The target is a tail fiber assembly protein from Pectobacterium zantedeschiae.

Target sequence: MGKWVTDLEAQRQTLIVNKKSELNTRLSQASERIQVLSDAIELNLATEEEKNELKAWRNYRLQLSRVDINSEQFVFPDIPSLA

Starting minibinder sequence: SLSPLYNFIKKFDFDIDTLEEMIEDVNTYFRMLNSMLSQYQKQKQQVGAGGKKKQKQIQKFINYLYKILEELLKILELLMEKLKKKEEKEKQQQ

Co-folded model of the target and the binder:
Amino acid sequence: MGKWVTDLEAQRQTLIVNKKSELNTRLSQASERIQVLSDAIELNLATEEEKNELKAWRNYRLQLSRVDINSEQFVFPDIPSLA
Amino acid sequence: SLSPLYNFIKKFDFDIDTLEEMIEDVNTYFRMLNSMLSQYQKQKQQVGAGGKKKQKQIQKFINYLYKILEELLKILELLMEKLKKKEEKEKQQQ
Repeated sequence: MGKWVTDLEAQRQTLIVNKKSELNTRLSQASERIQVLSDAIELNLATEEEKNELKAWRNYRLQLSRVDINSEQFVFPDIPSLA
Repeated sequence: SLSPLYNFIKKFDFDIDTLEEMIEDVNTYFRMLNSMLSQYQKQKQQVGAGGKKKQKQIQKFINYLYKILEELLKILELLMEKLKKKEEKEKQQQ
């Protein structure tokens, strides 16, 4: 019994650390793409596709910021289909 | 989904030896899936800017692996709860 208690806690922590790292990576990806698309809009160089993409990435970043990694119902949001 | 496995384990009573075997099996699967996760994360990093469709496919599989890992933790917790109760019950009968 005691050896599996240590394994369970280690595996739970590994999963939490991995989820946090993945979430941060996806937040960085979203922020980088949002910045480029925002620049295109500010310069009046954005296509209609790029304007729609910005909206999708902003929604995605917002979803990522609200994710509770400790929730039993945790699910990573899907990356925008236009990416 | 591992819901059928979880429900099966919850429904039936198992002896201590069987519960210990199931716990070792779940731990083995957990380690295998973490290794796969690490491999796919490396693959995602190696895909260039022109591989957006491939990156999306890899990311969807990574999402799936995280889902399965979470379900395995729930199964492991259930098995450990059952083992604890079974060990306590047999102690009291001695």

All structures and binding outcomes described here come from computational prediction, not from measurement.

## Round 1: Q59N

The binder mutation Q59N leaves predicted binding about the same. In helix 3, Q59 lies against target R26 and I79, whereas the shorter asparagine reaches only R26. Elsewhere, binder N27 gains a hydrogen bond to target D7 and binder K52 meets target L82, perhaps offsetting the loss. The starting design remains the running best.

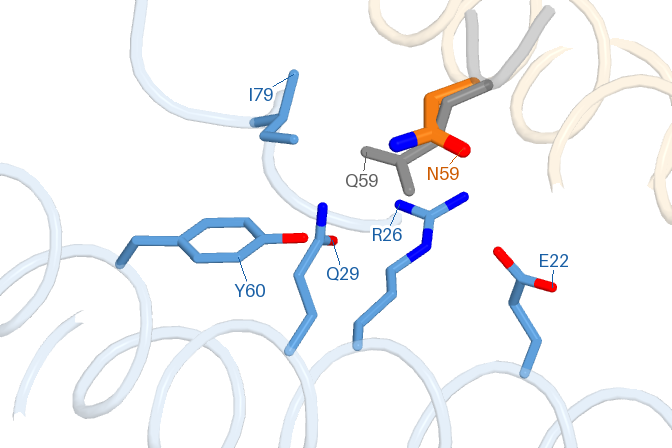
Q59N near target R26 and I79, with the old side chain gray, the new one orange and target residues blue. Here and below, any dashes link polar atoms that lie close in one sampled model; the text goes by what most predictions agree on, which may be fewer bonds.

## Round 2: L73E and E87V

Together, L73E and E87V are predicted to destabilize the complex severely, and neither is kept. Binder L73 sits against target Q11, R12 and L15, while binder E87 only grazes target M1. The variant has no reliable docked structure. Burying a carboxylate beside L15 is the likelier cause, although the mutations are not tested separately.

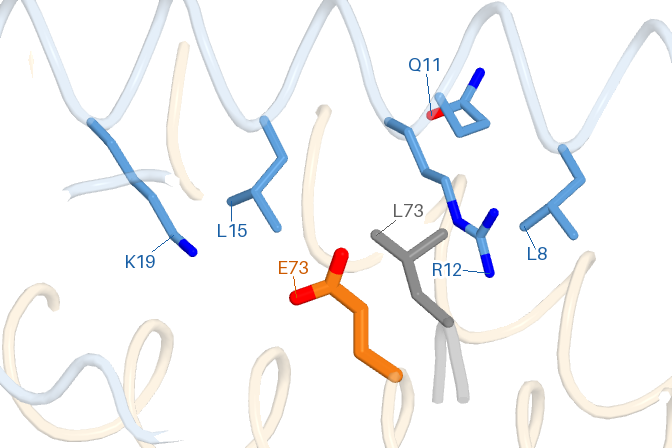
L73E with target Q11, R12 and L15.

## Round 3: L37E

L37E comes out far behind in the prediction and is discarded. The original leucine in helix 2 makes only marginal contact with target N18, yet the mutant cannot be placed with confidence. So small a contact does not explain the loss; a charge here may disturb the binder's own packing.

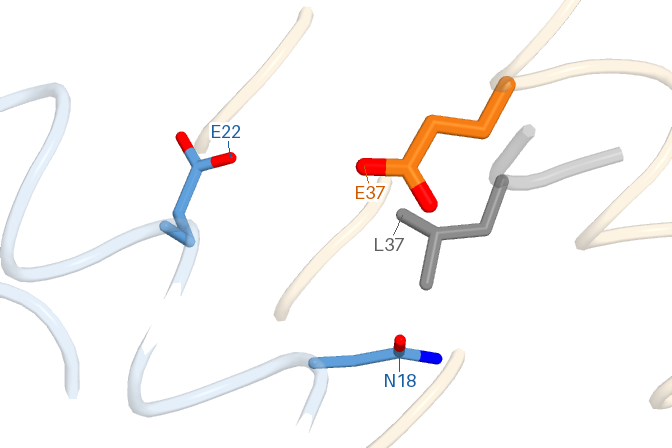
L37E overlaid on the earlier design's pose, near target N18 and E22.

## Round 4: F30L and L73F

The pair F30L and L73F is predicted to weaken binding and is not adopted. Binder L30 still touches target Q11, and F73 adds target L8 to the leucine's former partners. Binder N34 and L37 also gain contacts, but binder N27 loses its hydrogen bond to Q11 and E77 leaves L8. Shifting bulk from helix 2 to helix 3 may spoil the fit, despite the added contacts.

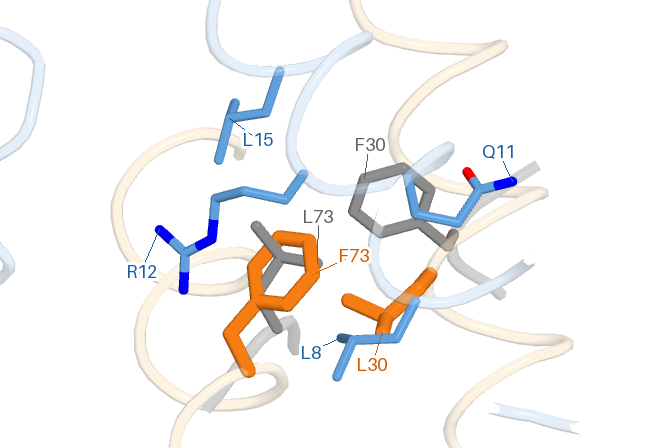
L73F and F30L with target L8, Q11, R12 and L15.

## Round 5: E87D

With E87D, predicted binding is essentially unchanged, and the running best stands. The shorter acid gives up a faint contact with target M1, suggesting that this contact near the end of helix 3 contributes little.

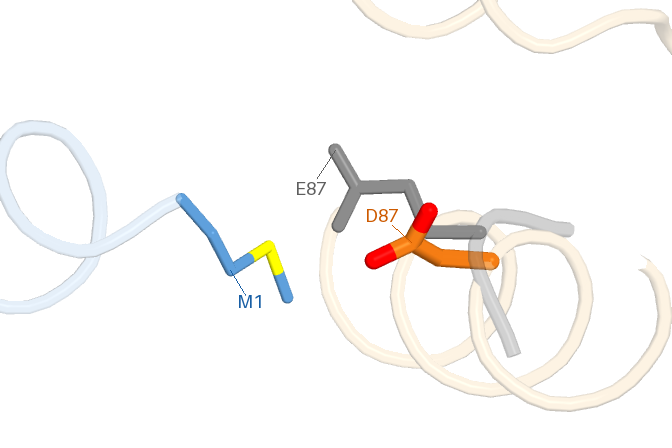
E87D beside target M1.

## Round 6: E20K

E20K comes out level in the prediction and is not carried forward. Lysine rests on target W4 as glutamate did, and binder Q55 gains a hydrogen bond to target Q29. Both side chains can lay methylene groups against the ring, which may explain the tolerance of charge reversal.

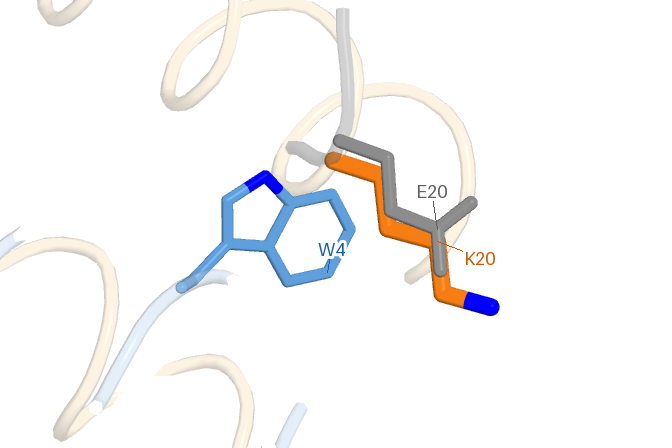
E20K beside target W4.

## Round 7: L69R

L69R is predicted to weaken binding sharply and is rejected. Binder L69 makes a hydrophobic contact with target L15, and no dependable complex emerges with arginine in its place. A long, charged side chain is probably hard to accommodate in this nonpolar patch.

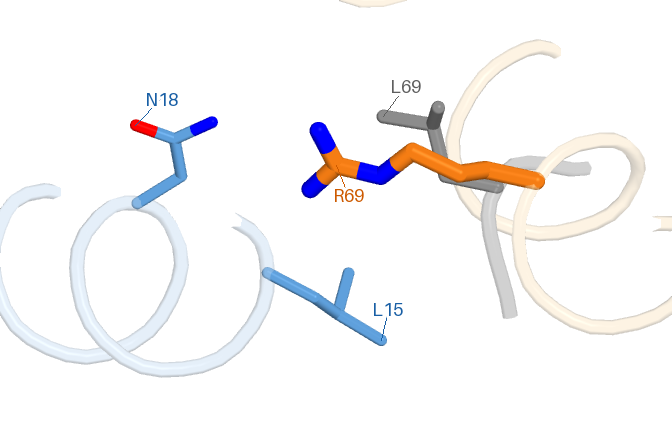
L69R with target L15 and N18.

## Round 8: F30K and E77M

Combining F30K with E77M puts the design far behind in the prediction, so both are dropped. Binder F30 lies against target Q11, while E77 touches target L8 and forms a salt bridge with R12. The variant's placement is uncertain. Exchanging the ring for a charge, removing the ion pair, or both could be responsible.

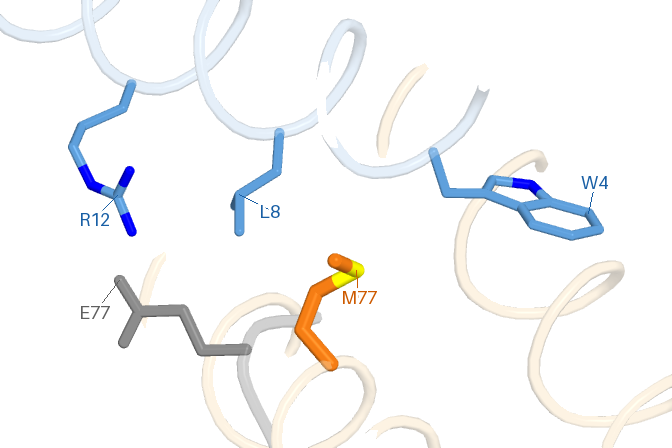
E77M overlaid on the earlier design's pose, with target W4, L8 and R12.

## Round 9: I23Q

I23Q is predicted to destabilize the complex and is set aside. Glutamine still meets target W4, but its polar amide is probably a poorer partner for the indole than isoleucine is. Binder N27 also loses its hydrogen bond to target Q11, and new peripheral contacts with target M1 and L82 apparently do not compensate.

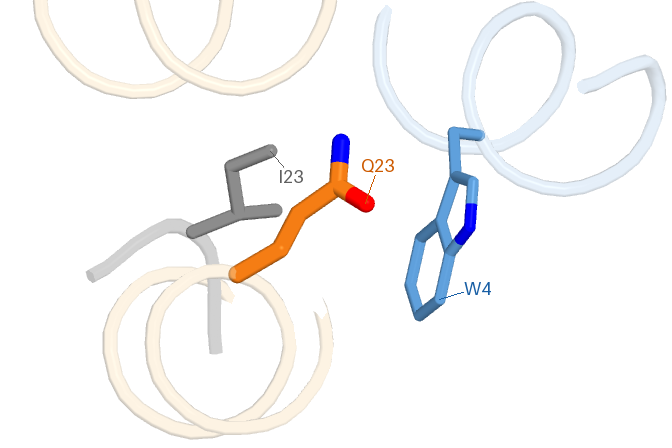
I23Q beside target W4.

## Round 10: E20L

E20L comes out behind in the prediction, leaving the running best in place. Leucine keeps the contact with target W4, while the hydrogen bond from binder N27 to target Q11 disappears. Since lysine is tolerated here, this position may prefer a flexible side chain with a polar tip, though the contacts do not settle the matter.

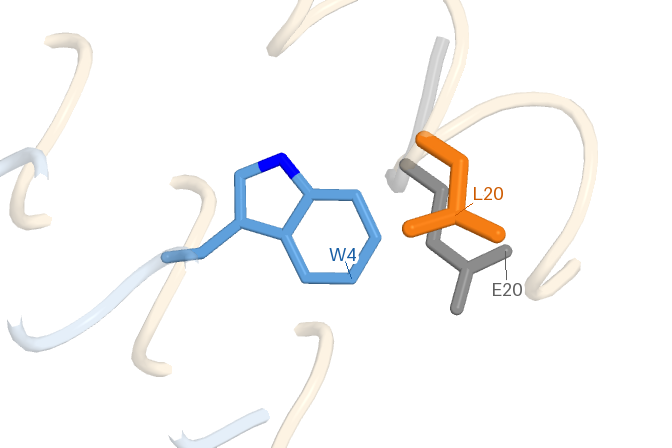
E20L beside target W4.

## Round 11: L37Q and K84M

L37Q with K84M is predicted to weaken binding greatly, and neither is retained. Originally, binder L37 brushes target N18 and K84 rests on target M1; the double mutant has no trustworthy binding mode. The result echoes L37E and hints that position 37 needs a nonpolar residue, but K84M may contribute.

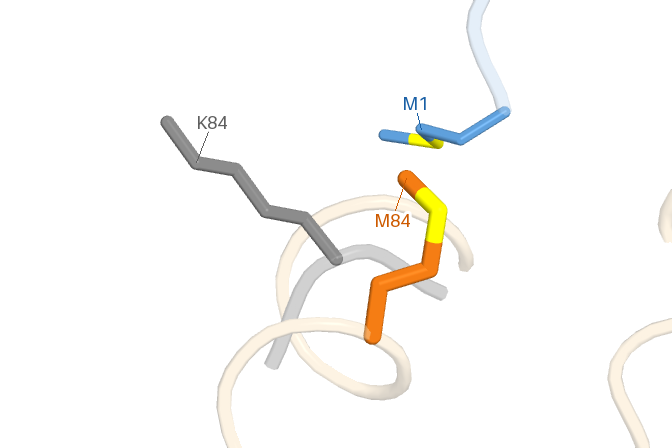
K84M overlaid on the earlier design's pose, beside target M1.

## Round 12: K52T

K52T is predicted to strengthen binding and becomes the running best. In the loop between helices 2 and 3, binder K52 places a positive charge close to target R33. Threonine makes no persistent target contact, so the gain plausibly comes from relieving repulsion. Binder N27 also switches its hydrogen bond from target Q11 to D7.

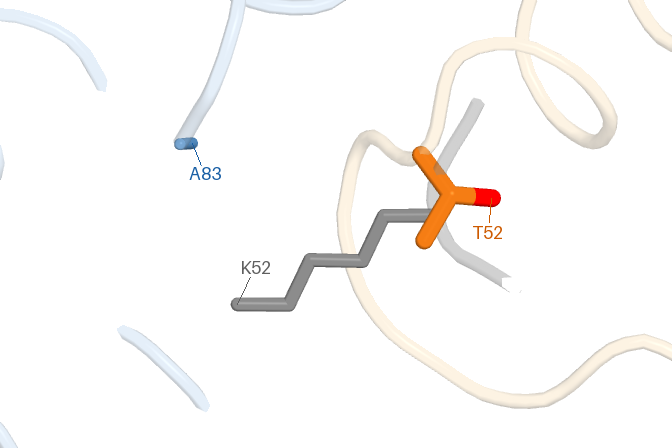
K52T near target A83.

## Round 13: Q59M and L69F

On the K52T background, Q59M and L69F are predicted to destabilize the complex markedly and are not kept. Binder Q59 contacts target R26 and L69 contacts target L15, but the variant cannot be docked reliably. Methionine removes a polar group beside the arginine, and phenylalanine may crowd the leucine; their effects cannot be separated.

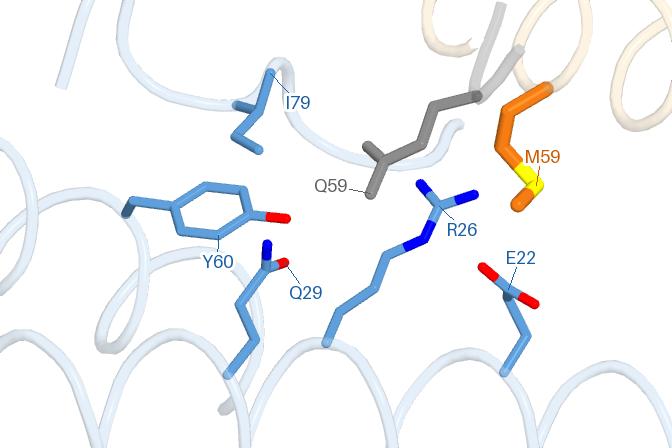
Q59M overlaid on the earlier design's pose, with target R26, Y60 and I79.

## Round 14: Q43E

Q43E makes no appreciable difference to predicted binding and is not adopted. Neither residue at this helix 2 position consistently touches the target, which fits the neutral result. Elsewhere, binder K56 picks up target S81 and binder N27 loses its hydrogen bond to target D7.

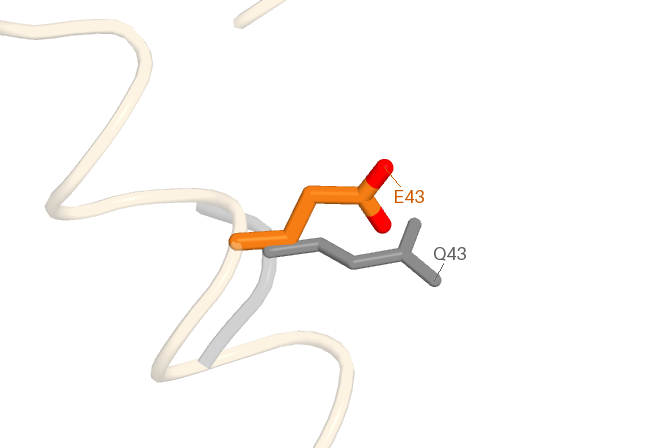
Q43E, with no target residue close enough to be drawn.

## Round 15: E87M

E87M ties with the running best in the prediction and is left out. Methionine makes fuller contact with target M1, and binder E24 gains a salt bridge to target K3, while the bond between binder N27 and target D7 is lost. As with E87D, contact at this edge seems to matter little.

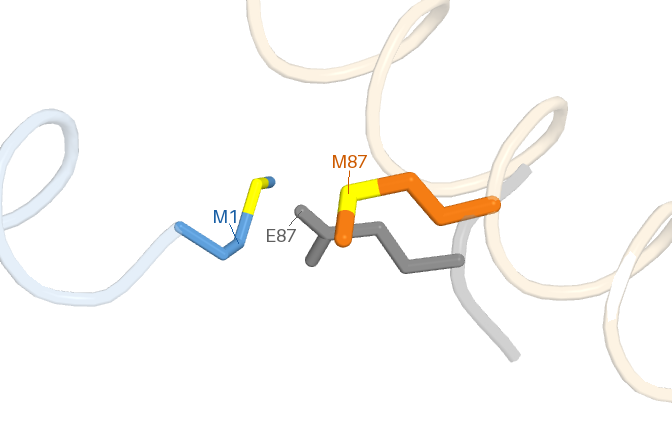
E87M beside target M1.

## Round 16: Q59F and Y66F

The combination of Q59F and Y66F falls far behind in the prediction and is discarded. Binder Y66 nestles among target L15, N18, K19, E22 and F76 and hydrogen-bonds to the N18 backbone. Phenylalanine lacks the hydroxyl for that bond, while Q59F puts a bulky ring beside target R26. Either could explain why no credible complex is obtained.

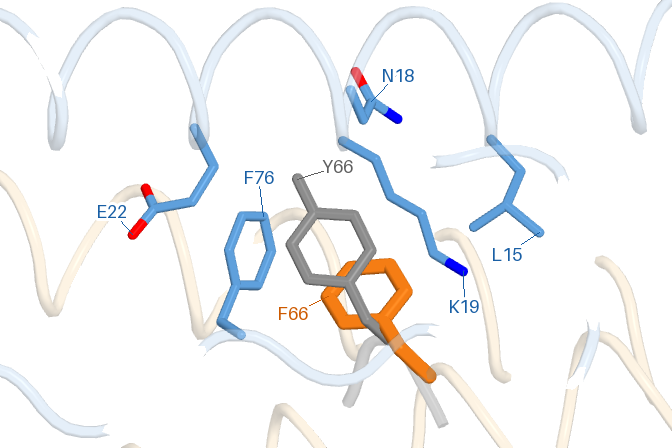
Y66F with target L15, N18, K19, E22 and F76.

## Round 17: K44Q

K44Q is predicted to stabilize the complex and joins K52T in the running best. Binder K44, in helix 2, forms a salt bridge with target E22 but also lies near the positive R26. Glutamine hydrogen-bonds to E22 and adds a backbone-mediated bond with target Q29. Binder A49 now settles against target Q29 and E32, and binder Q55 against target I79. A neutral amide apparently engages the acid without repelling the neighboring arginine.

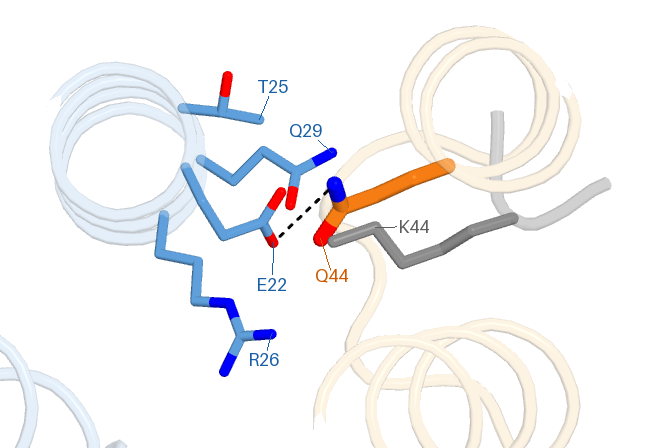
K44Q with target E22, T25, R26 and Q29.

## Round 18: A49Y and Q59M

A large predicted weakening of binding follows A49Y with Q59M, and both are rejected. In the running best, loop residue A49 fits against target Q29 and E32, while binder Q59 touches target R26 and I79 and hydrogen-bonds to Y60. The variant has no well-defined placement. Tyrosine may be too large, and methionine cannot replace the amide's bond. Q59M recurs from round 13, but is never tested alone.

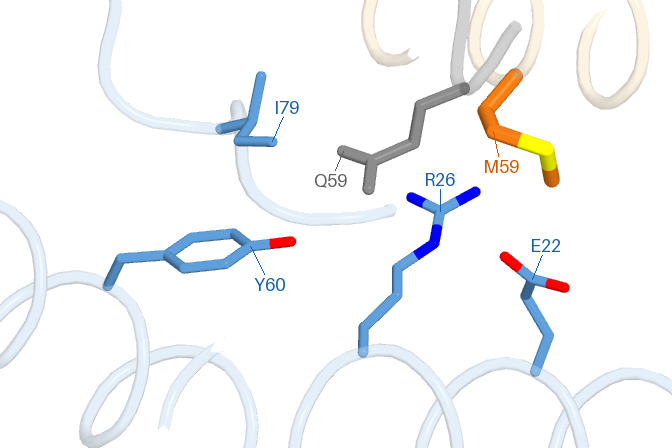
Q59M overlaid on the earlier design's pose, with target E22, R26, Y60 and I79.

## Round 19: F30W and E87I

F30W and E87I together come out ahead in the prediction, and both are kept. Binder W30 extends the phenylalanine's contact with target Q11 to T14 and L15, whereas I87 still only skims target M1. Binder E24, N27 and Q41 gain hydrogen bonds to target W4, Q11 and N18, respectively. N27 releases target D7, and binder I62 and E70 lose some packing. The broader indole is the more plausible source of the gain, although no variant isolates it.

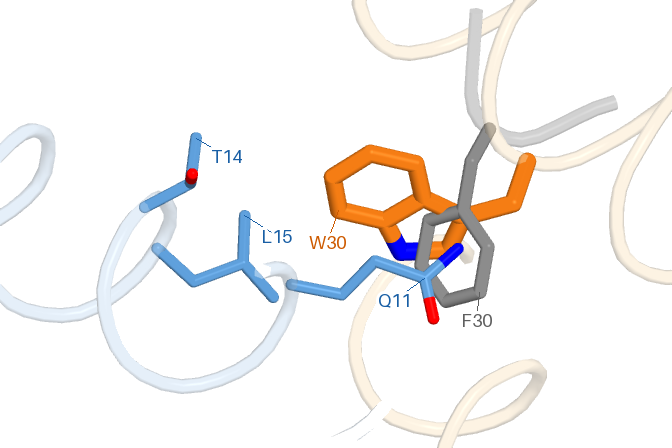
F30W with target Q11, T14 and L15.

## Final design and target preferences

The best design overall carries F30W, K44Q, K52T and E87I, and is predicted to bind much more strongly than the start, with a confidently modelled interface.

Final sequence: SLSPLYNFIKKFDFDIDTLEEMIEDVNTYWRMLNSMLSQYQKQQQQVGAGGTKKQKQIQKFINYLYKILEELLKILELLMEKLKKKIEKEKQQQ

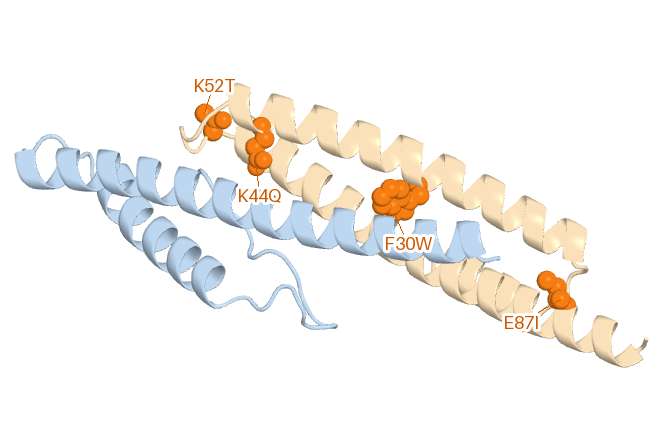
The final complex, with the target pale blue, the binder pale orange and side chains that differ from the start as orange spheres.

The predictions favor nonpolar coverage of target W4, L8 and L15, supplied by binder I23, L69, L73, L76 and M80, probably helped by a large aromatic at position 30. Binder Y66 bridges target N18, K19, E22 and F76, while acids at binder positions 70 and 77 pair with target K19 and R12.

Around target E22, R26, Q29 and R33, the predictions favor neutral polar side chains: glutamine at binder position 44, threonine at 52, and the original amides at 41, 59 and 63. Positions 43 and 87 appear permissive, and position 20 accepts either charge.

They disfavor lysine near target R26 or R33, arginine at binder position 69, glutamate at 37, glutamine at 23 and leucine at 20. Charges at binder positions 30 and 73, hydrophobic replacements at 59 or 77, added bulk at 49 and loss of the Y66 hydroxyl also look risky, although that evidence comes only from paired mutations.